Engineer: I have two sequences to work from, the second being an antibody Fv made of a heavy chain (H:) and a light chain (L:).
Target, a bacterial ABM domain-containing protein: MKWLEVIKLRSAGKDSPLLEELLLSIDKFNQRGLVEMKTFHHSALESDWSIHLHWESERPQQNGSSFGLRLAQAFKEFGLVDHSIWIEEEK
Starting binder: VH: EVQLVQSGAEVKKPGESLNISCKASGYSPTFEFIAWVRQLPGKGLEWMGIILLTSSYTRYSPSFQGQVTISADKSISTAYLQWRSLKASDSAVYYCARDHLIDPERLLWGRGTLVTVSS VL: QSVLTQPPSVSGAPGQRVTISCAGSSSNSISDGLVYWYQQLPGTAPKLLIYGNSDRPSGVPDRFSGSKSGTSASLAITGLQAEDEADYYCQSYGKSNPTRQVFGTGTKVTVL
Where does the binder sit, and how far can I trust what you tell me?

Analyst: Everything here about structure and binding is computed; none of it is measured in a laboratory. In the model, the binder covers two target helices, one around Pro17 to Ile26 and one around Ser66 to Phe78, plus loop residues such as Phe29. The surface mixes greasy side chains (Leu18, Leu22, Phe67, Leu71) with charged ones (Glu21, Arg70, Glu77). The heavy chain lies over the first helix and reaches the second, while the light chain sits mostly on the second. Residue numbers run sequentially along each chain.

Engineer: Would you be able to tell me whether H:Tyr57Met with H:Pro104Trp damages the interface between this binder and the target?

Analyst: Yes, binding is predicted to suffer badly, so the starting design remains the parent sequence. H:Tyr57, in CDR-H2, packs on target Leu18, and H:Pro104, in CDR-H3, packs on Arg70. The variant's modelled pose is too uncertain to read new contacts from. Tryptophan's bulk may be hard to fit at 104, but the pair can't be separated.

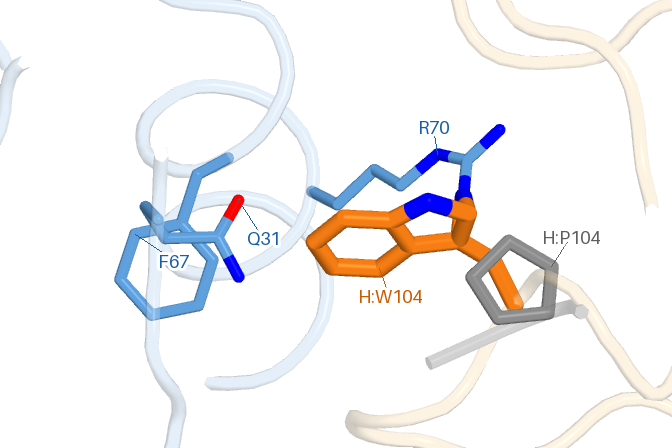
H:Pro104Trp near target Gln31, Phe67 and Arg70, with the old side chain gray, the new one orange and the target blue. Dashes in these pictures mark polar contacts in a single prediction; the description keeps to bonds found in a majority of the models.

Engineer: Hey, H:Phe31Ile plus L:Leu34Val: good idea or bad idea for binding?

Analyst: Bad idea; predicted binding drops sharply, and the parent sequence stays. H:Phe31, in CDR-H1, packs on Leu18, Glu21 and Leu22. L:Leu34, in CDR-L1, packs on Leu69 and Arg70, and its backbone hydrogen-bonds to Gln73. Both replacements are greasy but smaller, so lost packing is a plausible cause. No trustworthy pose exists to confirm it.

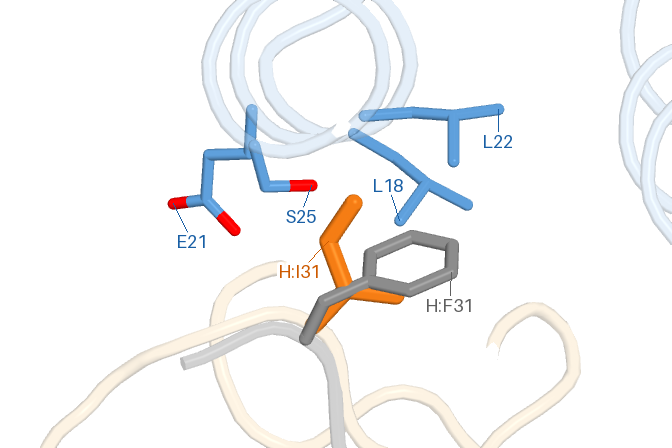
H:Phe31Ile beside target Leu18, Glu21, Leu22 and Ser25.

Engineer: What's the binding outcome of H:Pro104Ser and L:Asp55Glu?

Analyst: A large predicted reduction, so neither change is kept. H:Pro104 packs on Arg70. L:Asp55, in CDR-L2, hydrogen-bonds to Ser66 and forms a salt bridge with Arg70. Glutamate keeps the negative charge but is longer, which may disturb that arrangement; serine offers less greasy surface at 104. The model doesn't settle on a pose, so these remain guesses.

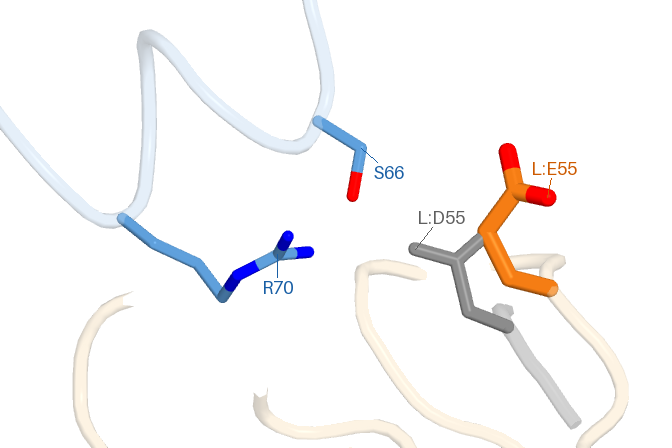
L:Asp55Glu beside target Ser66 and Arg70.

Engineer: If we introduced H:Leu52Ser and H:Ser55Arg, should we expect the binder to improve?

Analyst: No, a plain decline is predicted, and the parent sequence is unchanged. Both positions are in CDR-H2. H:Leu52 packs on Leu18, while H:Ser55 has no steady target contact at this stage. Small, polar serine probably suits Leu18 less well than leucine does. Arginine's part is unclear, since the variant's pose is unreliable.

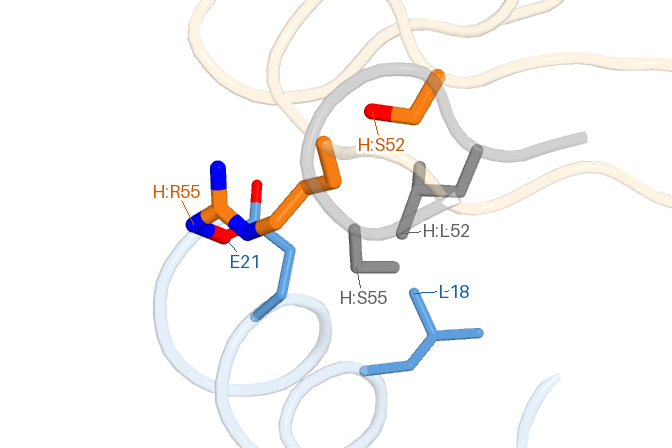
H:Ser55Arg and H:Leu52Ser near target Leu18 and Glu21.

Engineer: Would L:Gly33Asn, together with L:Ser96Asn, damage the interface?

Analyst: No, it is predicted to help greatly, and the pair enters the parent sequence. L:Gly33, in CDR-L1, makes only slight contact with Gln73. L:Asn33 packs on Gln73 and hydrogen-bonds to both Gln73 and Lys76, a likely benefit of adding a polar side chain there. L:Asn96, in CDR-L3, has no steady contact, so the contacts point to position 33 without proving it. The salt bridge from L:Asp55 to Arg70 is lost in this model.

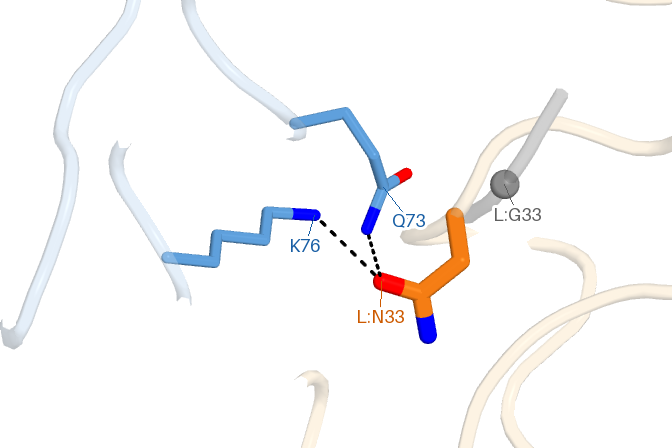
L:Gly33Asn beside target Gln73 and Lys76.

Engineer: H:Tyr57Val with L:Leu34Lys: good idea or bad?

Analyst: Bad; affinity is predicted to fall a long way, and the parent sequence holds. H:Tyr57 now packs on Leu18 and Glu77 and hydrogen-bonds to Glu77. L:Leu34 packs on Leu69, Arg70 and Gln73. Valine can't offer a side-chain hydrogen bond, and lysine places a positive charge near Arg70, so either could hurt. The new pose is not dependable enough to say which does.

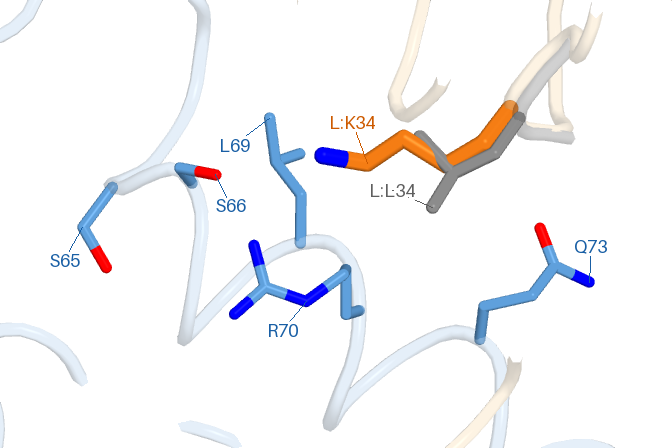
L:Leu34Lys, laid onto the earlier design's pose, near target Ser65, Ser66, Leu69, Arg70 and Gln73.

Engineer: What's the outcome of H:Phe31Leu and H:Ile102Leu?

Analyst: A predicted improvement, and both leucines join the parent sequence. H:Leu31 still packs on Glu21 and Leu22, and adds packing on Phe29 and a backbone hydrogen bond to Glu21. H:Leu102, in CDR-H3, keeps the contacts isoleucine had: Leu22, Phe29, Phe67 and Leu71, plus a backbone hydrogen bond to Arg70. Nearby, H:Leu101 gains packing on Leu18 and Leu22, but H:Tyr57 shifts to Pro17 and loses its Glu77 contacts. The extra greasy contact may explain the gain; the pair shares the credit.

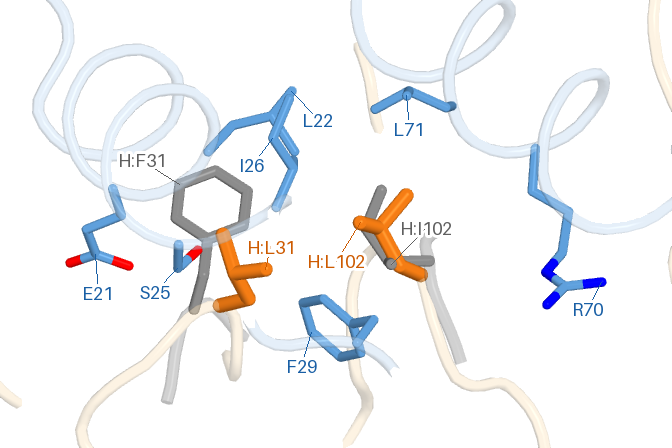
H:Ile102Leu and H:Phe31Leu among target Glu21, Leu22, Ser25, Ile26, Phe29, Arg70 and Leu71.

Engineer: If we introduced H:His100Asn and L:Asn97Arg, should we expect a better binder?

Analyst: No, no meaningful change is expected, and the parent sequence carries on without them. In CDR-H3, H:Asn100 packs on Phe29 just as H:His100 does. In CDR-L3, neither residue at L:97 has a steady contact. A few heavy-chain contacts appear elsewhere, without a clear predicted benefit.

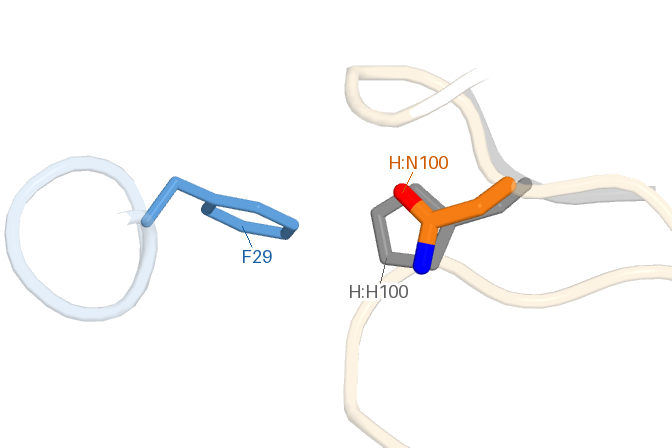
H:His100Asn beside target Phe29.

Engineer: Does H:Leu31Pro with H:Leu102Tyr damage the interface?

Analyst: Yes, severely, by prediction, so both leucines stay. H:Pro31 loses the backbone hydrogen bond to Glu21 and the packing on Leu22 and Phe29. H:Tyr102 gains hydrogen bonds to Ser25 and Ile26, yet no longer packs on Leu22 or Phe29. Lost greasy contact may outweigh the new polar ones, though the contact list alone doesn't account for so large a drop.

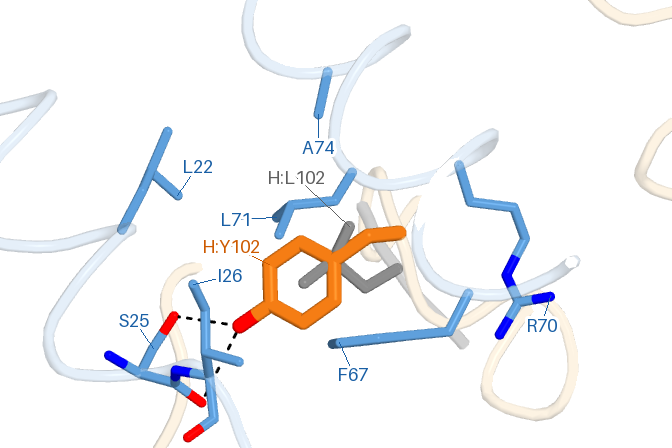
H:Leu102Tyr among target Leu22, Ser25, Ile26, Phe67, Arg70, Leu71 and Ala74.

Engineer: Hey, H:Thr30Arg and L:Asn96Arg: good idea or bad idea?

Analyst: Neither, really. Predicted binding holds steady, and the parent sequence is kept. H:Arg30, in CDR-H1, packs on Glu21, where threonine makes only light contact, but it also lies close to Lys28. Attraction to one charge and repulsion from the other may roughly cancel. L:Arg96 makes only glancing contact with Glu77.

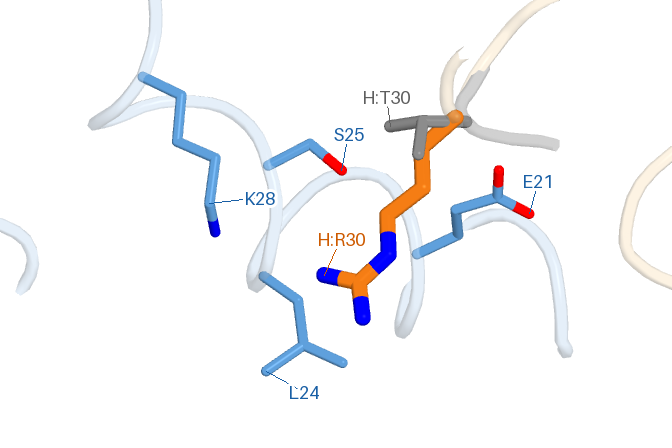
H:Thr30Arg near target Glu21, Leu24, Ser25 and Lys28.

Engineer: What about H:Leu31Thr and L:Asn96Lys?

Analyst: A predicted reduction, plain rather than large; the parent sequence stands. H:Thr31 still packs on Glu21 and Leu22 but loses Phe29 and the backbone hydrogen bond to Glu21. Threonine is smaller and more polar than leucine, which likely costs contact here. L:Lys96 only grazes Glu77, so it offers little visible compensation.

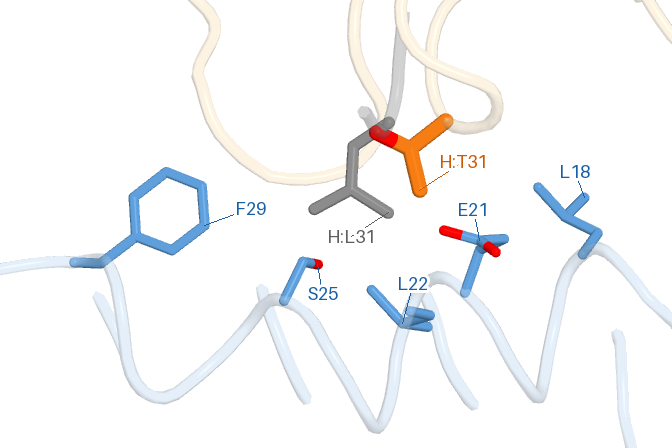
H:Leu31Thr beside target Leu18, Glu21, Leu22, Ser25 and Phe29.

Engineer: Should we expect improvement from H:Tyr57Asp with H:Leu102Tyr?

Analyst: No, a steep decline is expected, and neither change is adopted. H:Tyr57 packs on Pro17 in the parent sequence, and H:Leu102 sits among Leu22, Phe29, Phe67 and Leu71. Aspartate swaps an aromatic ring for a small negative charge, a poor match for proline. Tyrosine at 102 brings polarity into a greasy patch. The pose is unresolved, so the blame can't be divided.

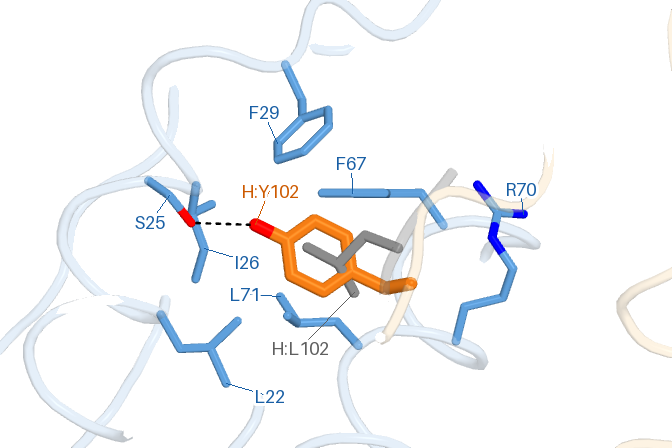
H:Leu102Tyr among target Leu22, Ser25, Ile26, Phe29, Phe67, Arg70 and Leu71.

Engineer: Would H:Leu31Tyr and H:Leu52Tyr harm the interface?

Analyst: No, they are predicted to improve binding, and both tyrosines enter the parent sequence. H:Tyr31 packs on Leu18, Glu21, Leu22, Ala74 and Phe78, hydrogen-bonds to Glu77 and to the backbone of Ala74, and keeps its own backbone bond to Glu21. H:Tyr52 still packs on Leu18 and adds a hydrogen bond to Glu77. Tyrosine's mix of aromatic surface and a polar group probably suits this greasy, charged area. The trial doesn't show how much each contributes.

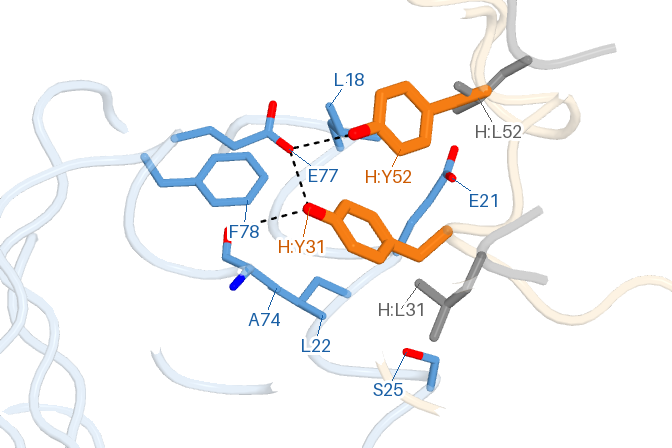
H:Leu31Tyr and H:Leu52Tyr near target Leu18, Glu21, Leu22, Ser25, Ala74, Glu77 and Phe78.

Engineer: H:His100Glu plus L:Tyr93Asn: good idea or bad idea?

Analyst: Bad idea; binding is predicted to drop greatly, and the parent sequence remains. H:Glu100 still packs on Phe29 but loses histidine's hydrogen bond to Ser25. In CDR-L3, L:Tyr93 packs on Gln73, while the smaller asparagine hardly reaches it. H:Pro29 and H:Thr30 also lose contacts with Phe29 and Glu21. Reduced contact fits the direction, but not obviously the size.

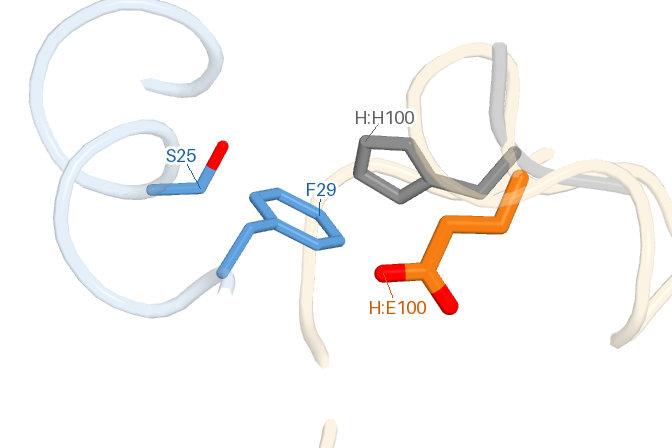
H:His100Glu beside target Ser25 and Phe29.

Engineer: What's the outcome of H:Leu102Ile with L:Asn33Gly, which puts back two starting residues?

Analyst: A large predicted reduction, so H:Leu102 and L:Asn33 both stay. H:Ile102 packs only on Phe29 and Leu71, losing Leu22, Ile26, Phe67 and Arg70. L:Gly33 gives up the hydrogen bond to Gln73. The likely reason is this combined loss of greasy and polar contact, though the two parts aren't isolated.

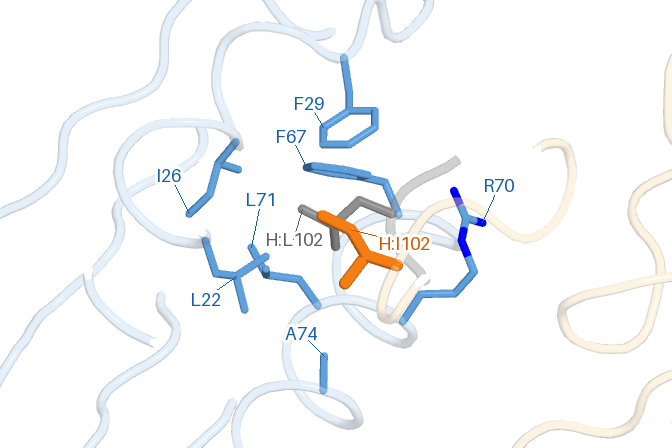
H:Leu102Ile among target Leu22, Ile26, Phe29, Phe67, Arg70, Leu71 and Ala74.

Engineer: If we introduced H:Tyr31Ile and H:Pro104Leu, should the binder improve?

Analyst: No, expect a marked decline; the parent sequence is retained. H:Ile31 packs only on Glu21 and Leu22, losing Leu18, Ala74, Phe78 and every hydrogen bond tyrosine makes. H:Leu104 still packs on Arg70, as proline does. The contacts therefore point mainly to position 31, probably because isoleucine lacks the ring and polar group, but the pairing leaves room for doubt.

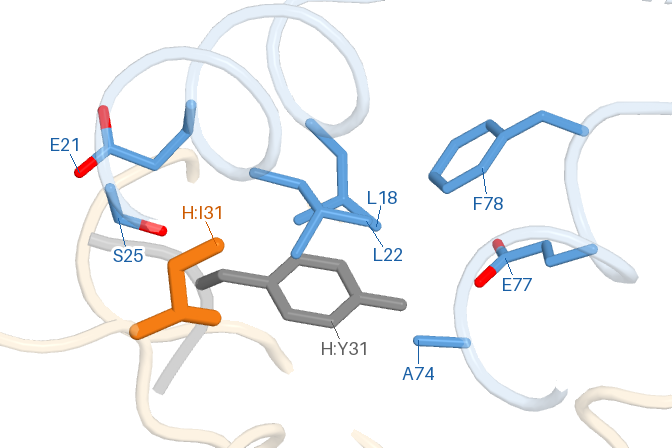
H:Tyr31Ile beside target Leu18, Glu21, Leu22, Ser25, Ala74, Glu77 and Phe78.

Engineer: Does H:Ser55Lys with L:Leu34Trp damage the interface?

Analyst: Yes, heavily, by prediction, and the parent sequence is unchanged. H:Ser55 now hydrogen-bonds to Glu21 through both backbone and side chain. L:Leu34 packs on Leu69, Arg70 and Gln73. Tryptophan may simply be too large for that spot. Lysine's charge is opposite to Glu21's, so charge alone doesn't explain a loss, and no reliable pose helps.

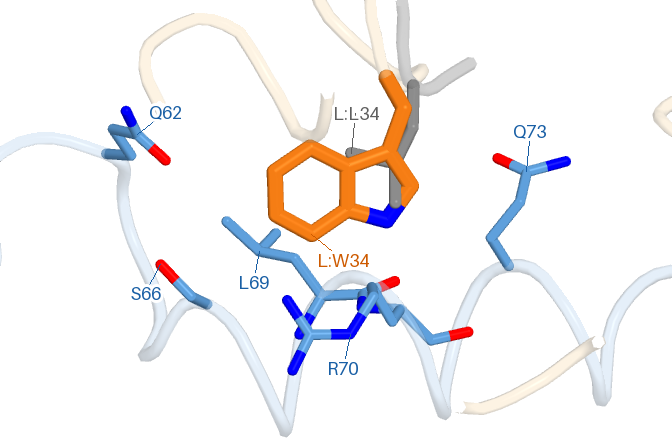
L:Leu34Trp near target Gln62, Ser66, Leu69, Arg70 and Gln73.

Engineer: Which sequence stands as the overall best?

Analyst: The parent sequence carrying H:Tyr31, H:Tyr52, H:Leu102, L:Asn33 and L:Asn96. It is predicted to bind far better than the starting design.
Best design: VH: EVQLVQSGAEVKKPGESLNISCKASGYSPTYEFIAWVRQLPGKGLEWMGIIYLTSSYTRYSPSFQGQVTISADKSISTAYLQWRSLKASDSAVYYCARDHLLDPERLLWGRGTLVTVSS VL: QSVLTQPPSVSGAPGQRVTISCAGSSSNSISDNLVYWYQQLPGTAPKLLIYGNSDRPSGVPDRFSGSKSGTSASLAITGLQAEDEADYYCQSYGKNNPTRQVFGTGTKVTVL

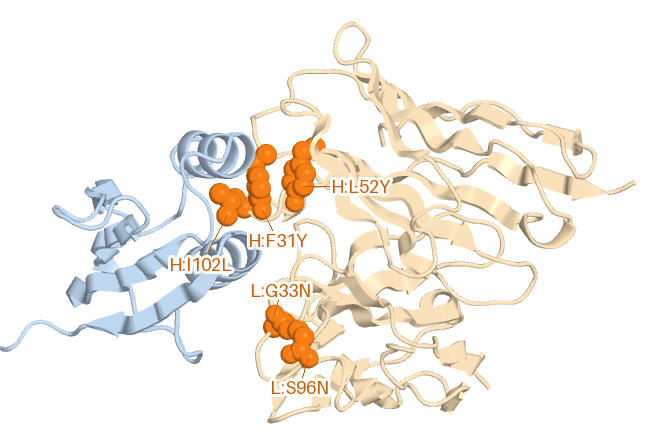
The whole complex, with the target pale blue, the binder pale orange and the side chains that differ from the start shown as orange spheres.

Engineer: So what does this target want from a binder?

Analyst: Over the first helix, the predictions favor tyrosine at H:31 and H:52, where a ring can pack on Leu18 while a polar group reaches Glu77. At H:31, leucine is a workable step, whereas isoleucine, threonine and proline all appear in weakened pairs. H:102 wants leucine in the greasy patch around Leu22, Phe29, Phe67 and Leu71; the pairs containing tyrosine or a return to isoleucine do much worse.

On the second helix, the predictions favor a polar asparagine at L:33 for Gln73, and leucine at L:34, where valine, lysine and tryptophan all sit in failing pairs. Keeping L:Asp55 near Ser66 and L:Tyr93 on Gln73 also looks prudent, though each is tested only once, alongside another change.

Keep H:Tyr57 and H:Pro104 too: every pair that replaces either is predicted to be far worse. Avoid long positive side chains at H:55, where serine meets Glu21. At H:100, asparagine looks tolerable and glutamate risky. Charge added at H:30, L:96 or L:97 brings no predicted gain. Because every trial joins two changes, these are preferences to test singly, not settled rules.